# Redesigning a minibinder against a VapC toxin

The target was a bacterial VapC family toxin from a type II toxin-antitoxin system.

Target sequence: MTALDTNLVVRLLVNDDPRQAARVVHLIQRERVFLPKTVLLECEWVLRHAYGLDRGVILGAFEKLLGLDHLTVEDGAAVEQALAWYAQGLDLADALHLASSQGASAFATFDLRLRRRARRLEAQPRVVAP

Starting binder sequence: MLDEAKLRRIAGIAAWYALVPAETREGRRRERRRLEEALEAARRRAGSEEGREAVRELEEALEIFDRISEGLNEIEDEEERRQ

Here is the predicted structure of the unmutated complex.
């Protein structure tokens, strides 16, 4: 099983270099591939800042990527939850942090916007001020 | 740097194409025929804005499909020569 780095994922999703994109497709056809949570997070940042894509486009691309039969994502339940919160307006980093914190009784932050958004979404664990 | 509209179009096509193409040349040819049929159907409806948008999307999808298929064919040809 082969882990993918950010550049391979970006080539696949953006397809701005057809030879590199074909190499990634060929790998996925013949091997099982693994997507680290941190690579998924970096991909969102690259797609937003380097490519200027909006949330809806990025979310759609990630849903298709994660639907590939030969792909396994790290901590799939947490990633699924994080993407649901991302769809509702949470930054992906915040969503992944919170979704990865299910073993804690609370998530502490100085970020008032995160606290208000998490409260509105009834997200768990409860987001609190320190 | 590409303008924002062109970047959105590229990413939209890439997201559409995130499906893995068929492993065989014959399977990819069948997939291409289905895309061509969808494009022809969209062209018959191009009198509306919805139809014109579908044509643009399918033309871009077909272009990307062809570029990836050519790359896969080259990889497969190289593998066959090594056998």
């Amino acid at each position: 099983m082969t882990a993918l780095d950010t550049n391979l994922v970006v080539r696949l999703l953006v397809n701005d270099d057809p030879r590199q994109a074909a190499r990634v497709v060929h790998l996925i056809q013949r091997e099982r591939v693994f997507l680290p949570k941190t690579v998924l997070l970096e991909c969102e940042w690259v797609l937003r800042h380097a490519y200027g894509l909006d949330r809806g486009v990025i979310l759609g691309a990630f849903e298709k990527l994660l639907g590939l039969d030969h792909l396994t994502v790290e901590d799939g339940a947490a990633v699924e939850q994080a993407l649901a919160w991302y769809a509702q307006g949470l930054d992906l980093a915040d969503a992944l942090h919170l979704a990865s914190s299910q073993g804690a009784s609370a998530f502490a932050t100085f970020d008032l916007r995160l606290r208000r958004r998490a409260r509105r979404l009834e997200a768990q664990p409860r987001v609190v001020a320190p | 740097m590409l303008d924002e509209a062109k970047l959105r179009r590229i990413a939209g096509i890439a997201a559409w194409y995130a499906l893995v193409p068929a492993e065989t040349r014959e399977g990819r040819r069948r997939e291409r025929r289905r895309l061509e049929e969808a494009l022809e159907a969209a062209r018959r409806r191009a009198g509306s804005e919805e139809g014109r948008e579908a044509v643009r999307e399918l033309e871009e999808a077909l272009e990307i499909f062809d570029r990836i298929s050519e790359g896969l064919n080259e990889i497969e040809d190289e593998e066959e020569r090594r056998q």

All structures and binding outcomes described here came from computational prediction, not from measurement.

## A11→M and I68→N

The binder's A11, in helix 1, made no steady contact with the target, while I68, in helix 3, packed against target N15 and A21. With A11→M and I68→N, predicted binding came out weaker than for the starting sequence, which remained the parent. The variant could not be placed confidently on the target. Short, polar asparagine may have offered too little packing surface, although the methionine could also have contributed.

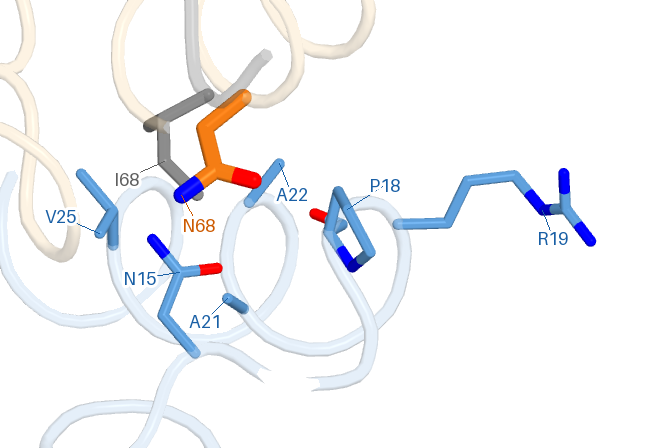
I68→N overlaid on the parent's pose near target N15, A21 and V25, with the old side chain gray, the new one orange and target residues blue. In every panel, a dashed line is a polar contact in that particular model; only those that persist from model to model count as bonds in the text.

## R8→F and I75→Y

Binder R8 in helix 1 had no lasting target contact, and I75 in helix 3 lay against target A22, R23 and H26. What R8→F and I75→Y produced in the model was much weaker binding. No reliable pose emerged, and both changes were dropped. A tyrosine ring may have been too bulky where compact isoleucine had met the target helix.

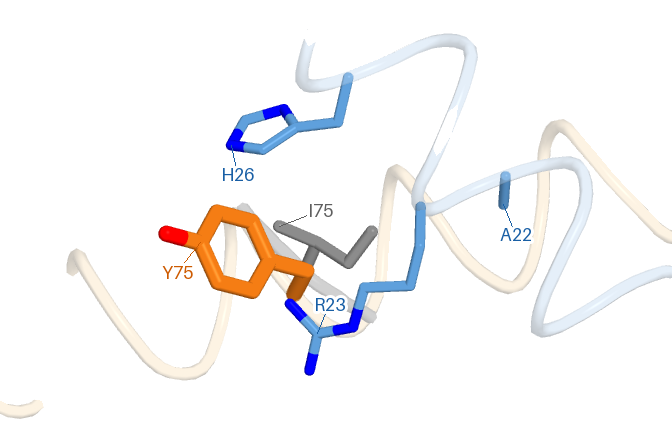
I75→Y overlaid on the parent's pose, with target A22, R23 and H26.

## A15→P and L72→K

In helix 1 of the binder, A15 grazed target K64; in helix 3, L72 rested on target V25 and H26. Compared with the parent sequence, A15→P and L72→K produced far looser predicted binding, with no dependable pose. Either could explain it, since proline disrupts a helix's backbone hydrogen bonds and lysine would bring a charge against a valine. The parent was kept.

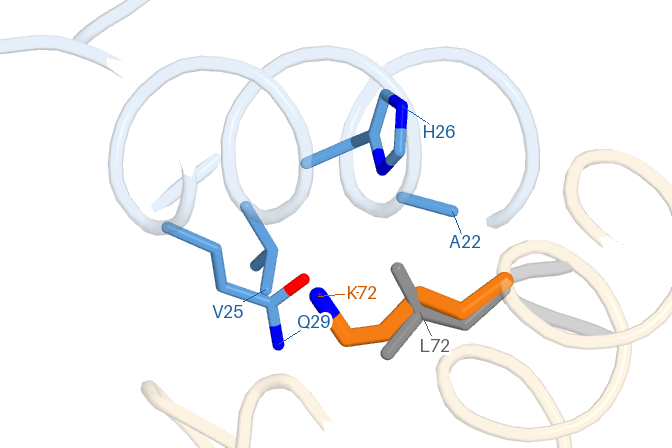
L72→K overlaid on the parent's pose, with target V25 and H26.

## A15→L and I75→D

The next design revisited binder A15, at the edge of target K64, and binder I75, on target A22, R23 and H26. According to the prediction, A15→L and I75→D made the binder worse at holding the target. Its placement was uncertain, and the design was set aside. Aspartate might in principle pair with target R23, but it probably gave up useful nonpolar packing, and leucine may have crowded position 15.

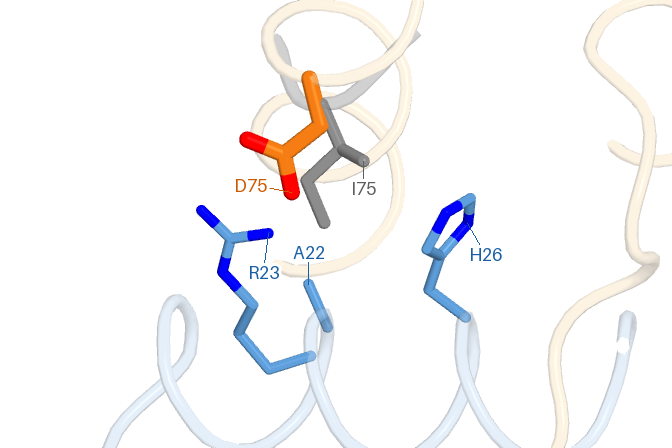
I75→D overlaid on the parent's pose, with target A22, R23 and H26.

## I10→T and L72→M

Binder I10, in helix 1, had no steady partner on the target, whereas L72 sat on target V25 and H26. The I10→T and L72→M variant was predicted to bind far less strongly than the parent sequence. It had no convincing pose and went no further. Methionine is hydrophobic too, so leucine's branched shape may have mattered, or threonine may have destabilized the binder's own helix.

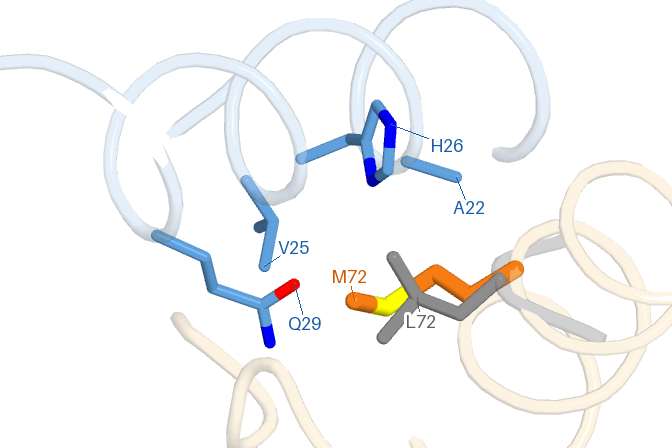
L72→M overlaid on the parent's pose, with target V25 and H26.

## W16→D and E23→S

The binder's W16, in helix 1, did not consistently touch the target, and E23, in the following loop, packed against target Q29. With W16→D and E23→S, modelled binding came out stronger, and this design became the parent sequence.

S23 stayed against target Q29, and D16 just reached target K64. The pose shifted, and binder L19 gained packing on target L12 and L68. An acidic side chain suits a neighboring lysine, and the smaller residues may have let the binder settle onto those leucines, but neither change was tested alone.

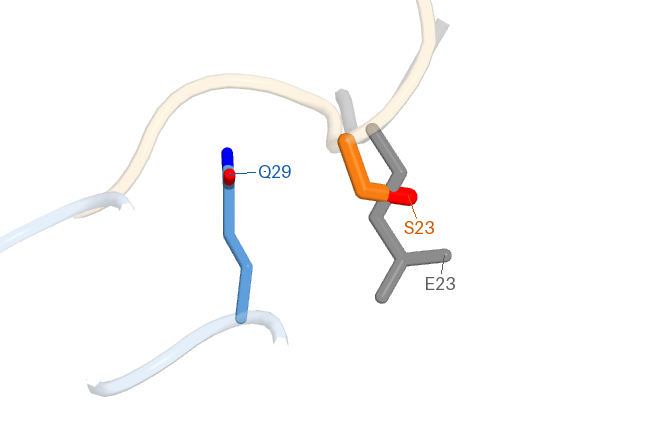
E23→S beside target Q29.

## A15→W and E79→F

Binder A15 now made a backbone hydrogen bond to target K64. E79, in helix 3, formed a hydrogen bond with target H26 and a salt bridge with target R30. A15→W and E79→F produced much weaker predicted binding, with no trustworthy pose, so the parent stood. Phenylalanine can make neither of the glutamate's polar interactions, and tryptophan was probably too large for a position where the backbone approached the target.

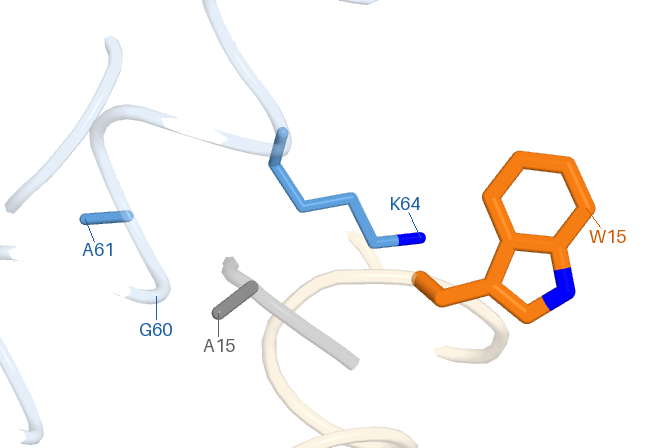
A15→W overlaid on the parent's pose, with target G60, A61 and K64.

## G71→Y and I75→W

These binder positions lay a turn apart on helix 3, G71 brushing target A22 and I75 covering target A22, R23 and H26. Against the parent sequence, G71→Y and I75→W produced looser computed binding and were not retained.

Y71 packed on target P18, R19 and A22, and W75 kept the isoleucine's partners. However, binder I68 exchanged target N15 and A21 for A22, and binder L72 lost its contact with target A22. The rings seem to have made their own contacts at the expense of their neighbors' fit.

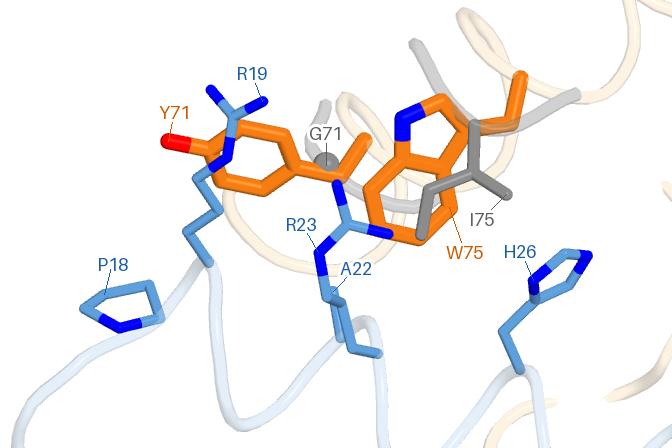
G71→Y and I75→W, with target P18, R19, A22, R23 and H26.

## L19→D and I68→Y

Binder L19, in helix 1, nestled against target L12, K64 and L68, and binder I68 against target N15 and A21. According to the prediction, L19→D and I68→Y made the binder far worse at holding the target. No pose was well supported, and the parent was unchanged. Placing a carboxylate against leucines was probably costly, and a rigid tyrosine may have fitted poorly at 68.

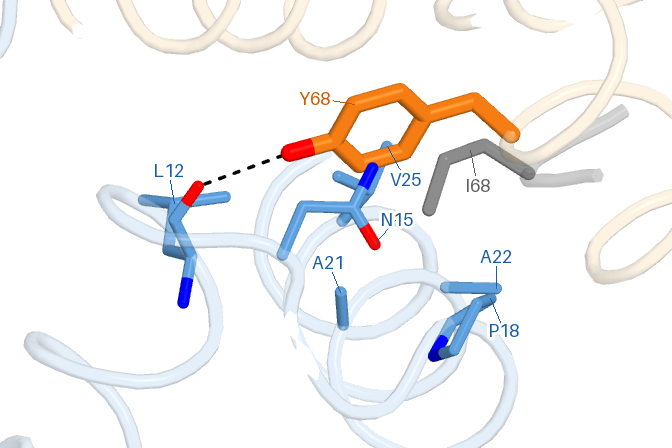
I68→Y with target L12, N15, A21 and V25.

## V20→M and I68→R

The binder's loop residue V20 touched target I28 and L68, while its I68 still lay on target N15 and A21. The V20→M and I68→R variant was predicted to bind more strongly, and it became the parent sequence.

M20 kept the valine's partners and also reached target V25. R68 packed on target A21 and hydrogen-bonded to the backbone of target L12. Meanwhile, binder L19 lost touch with target L68, and binder I10 lost a contact it had acquired with target V14. Length and flexibility plausibly helped at both sites: methionine could extend across the hydrophobic patch, and arginine could pack with its stem while donating a hydrogen bond from its tip. Their separate contributions remained unknown.

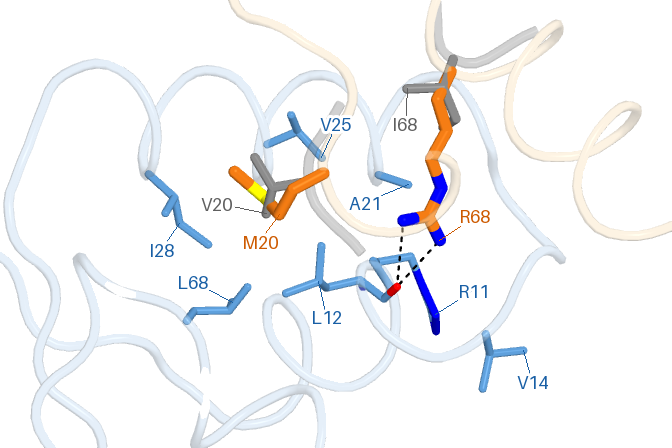
V20→M and I68→R, with target L12, A21, V25, I28 and L68.

## L19→A and E79→Q

In the new parent, binder L19 leaned on target L12 and K64, and binder E79 hydrogen-bonded to target H26. With L19→A and E79→Q, predicted binding came out far weaker. The complex could not be modelled with confidence, and the pair was discarded. Alanine likely left a gap against target L12, while glutamine could still form hydrogen bonds but lacked a charge to complement the nearby basic residues.

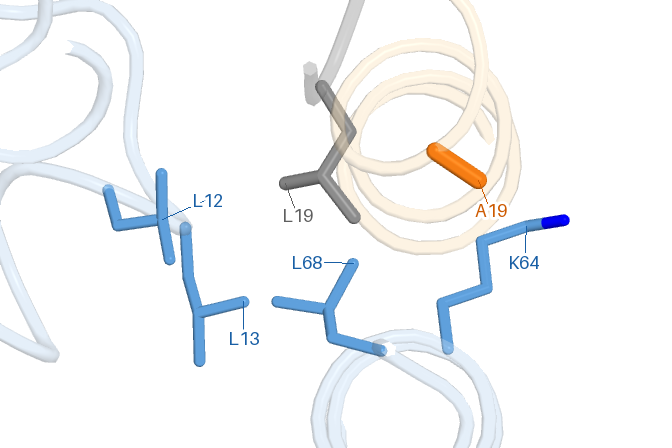
L19→A overlaid on the parent's pose, with target L12, K64 and L68.

## P21→L and A22→Y

The binder's loop residues P21 and A22 both made backbone hydrogen bonds to target Q29, and P21 also packed on target V25. What P21→L and A22→Y produced in the model was much weaker binding, without a reliable pose. Losing proline's rigidity or adding a large ring may have disturbed the loop shape that presented this backbone to the target. The parent was retained.

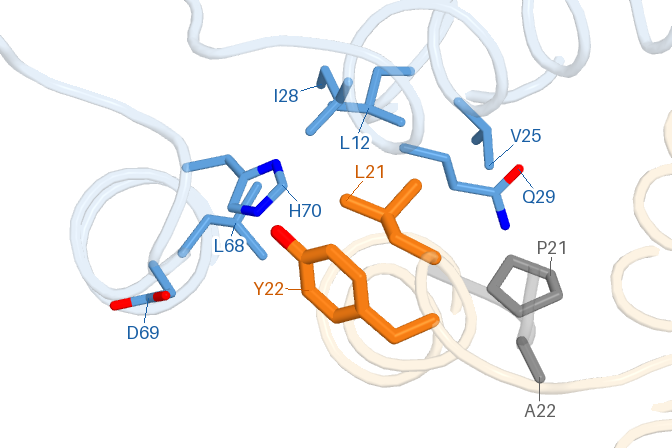
P21→L and A22→Y, with target V25, I28, Q29 and L68.

## K6→E and R67→Q

Binder K6, in helix 1, had no regular contact with the target, and R67, in helix 3, rested on target P18. Compared with the parent sequence, K6→E and R67→Q produced tighter predicted binding, and both were carried forward.

Q67 stayed on target P18 and added a hydrogen bond to target N15, and binder R68 gained packing on target L12. E6 remained out of contact. The pairing of glutamine and asparagine amides offered the most direct explanation, though both changes also reduced the binder's positive charge opposite an arginine-rich surface.

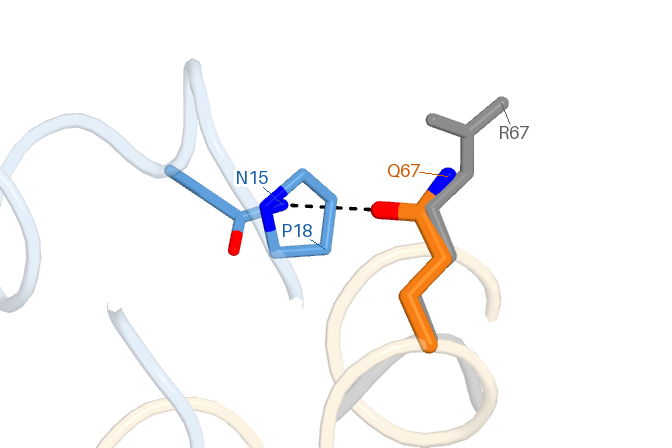
R67→Q with target N15 and P18.

## A22→S and E79→V

The binder's A22 now touched target Q29 only lightly, while E79 engaged target H26 through a hydrogen bond and target R30 through a salt bridge. According to the prediction, A22→S and E79→V left the binder much worse at holding the target. No credible pose was found, and neither change was kept. Valine cannot make those polar interactions and is less suited to a helix, which made it the likelier cause, although the serine could not be excluded.

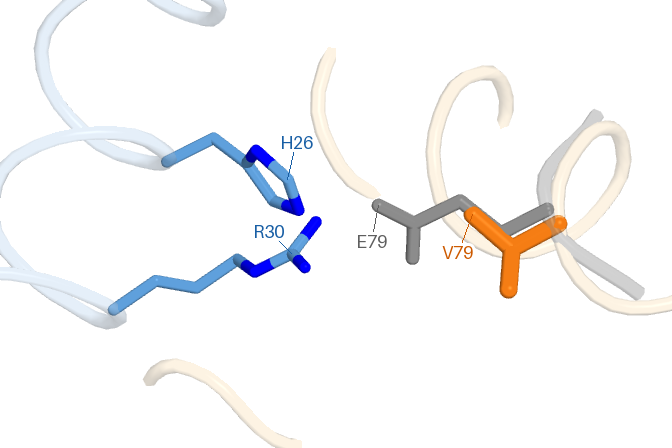
E79→V overlaid on the parent's pose, with target H26 and R30.

## E60→R and G71→A

Both positions were in the binder's helix 3, where E60 had no steady target contact and G71 skimmed target A22. The E60→R and G71→A variant was predicted to bind more strongly and took over as the parent sequence.

A71 packed against target R19. A methyl group may have filled the space without displacing its neighbors, as the earlier tyrosine might have done, and alanine also favors a helix more than glycine does. R60 made no steady contact, so the contacts could not explain any part it played.

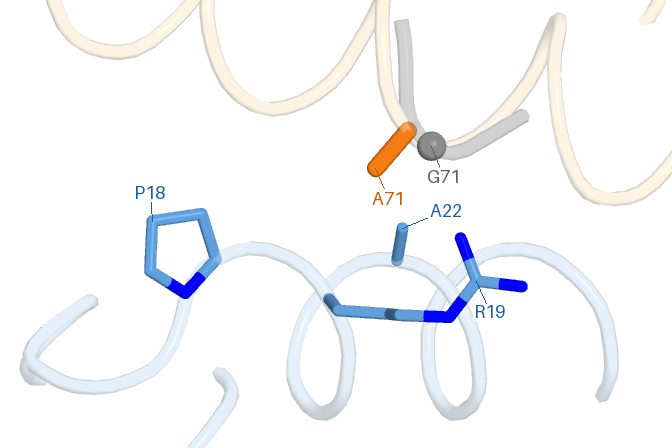
G71→A with target P18, R19 and A22.

## A15→F and Y17→F

In the binder's helix 1, A15 packed against target K64, and Y17 had no persistent target contact. With A15→F and Y17→F, computed binding came out weaker, and the parent stayed. F15 still packed on target K64 and F17 still made no steady contact, so the contacts did not account for the decline. It was consistent, though, with the other designs that had replaced A15.

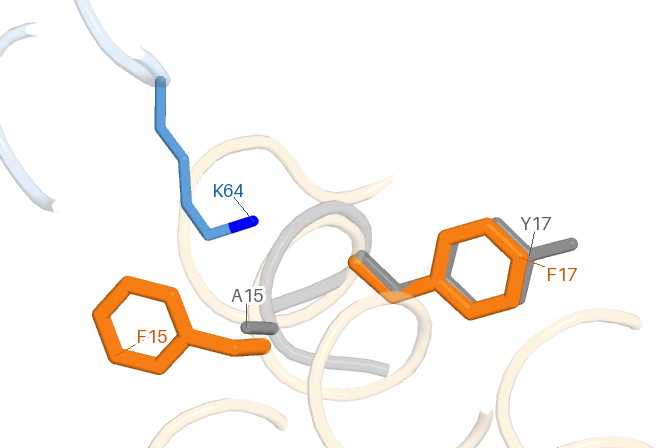
A15→F and Y17→F, with target K64.

## The resulting design

The best design overall carried K6→E, W16→D, V20→M, E23→S, E60→R, R67→Q, I68→R and G71→A. It was predicted to bind far better than the starting sequence, with a confidently modelled interface.

Final binder sequence: MLDEAELRRIAGIAADYALMPASTREGRRRERRRLEEALEAARRRAGSEEGREAVRELERALEIFDQRSEALNEIEDEEERRQ

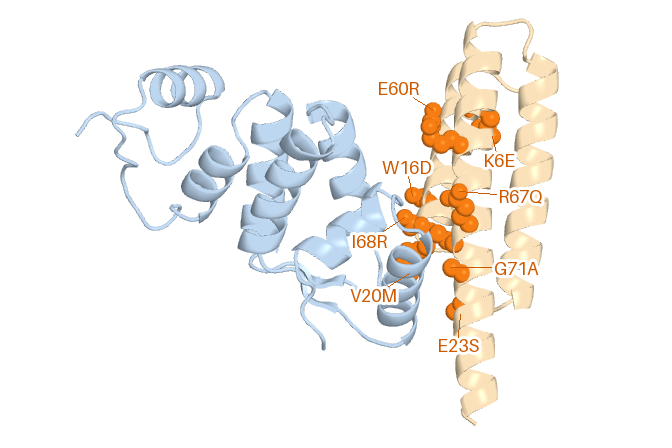
The whole final complex, with the target pale blue, the binder pale orange and side chains that differ from the start as orange spheres.

## What the predictions favored for this target

On the binder's helix 1 and loop, the predictions favored hydrophobic side chains at 19 and 20: leucine against target L12 and K64, and methionine across target V25, I28 and L68. Target K64 was also held by the backbone of binder G12, a small A15 and a salt bridge from D16. Binder P21 and A22 presented their backbone to target Q29, with a small S23 alongside.

On helix 3, they favored a compact nonpolar center of A71, L72 and I75 against the target helix running from R19 to H26, with polar groups at either end. At one end, binder Q67 and R68 hydrogen-bonded to target N15, with R68 also reaching the backbone of target L12 and binder I64 packing on N15. At the other, the side chains were acidic: binder E74 and E78 formed salt bridges with target R19, and E79 hydrogen-bonded to target H26.

The predictions disfavored designs with proline or bulk at binder position 15, aromatic rings at 71 or 75, a short amide or a ring at 68, or replacements for L19, P21, A22, L72, I75 or E79. Because every change was made in a pair, these preferences remained inferences, best supported where different substitutions pointed the same way.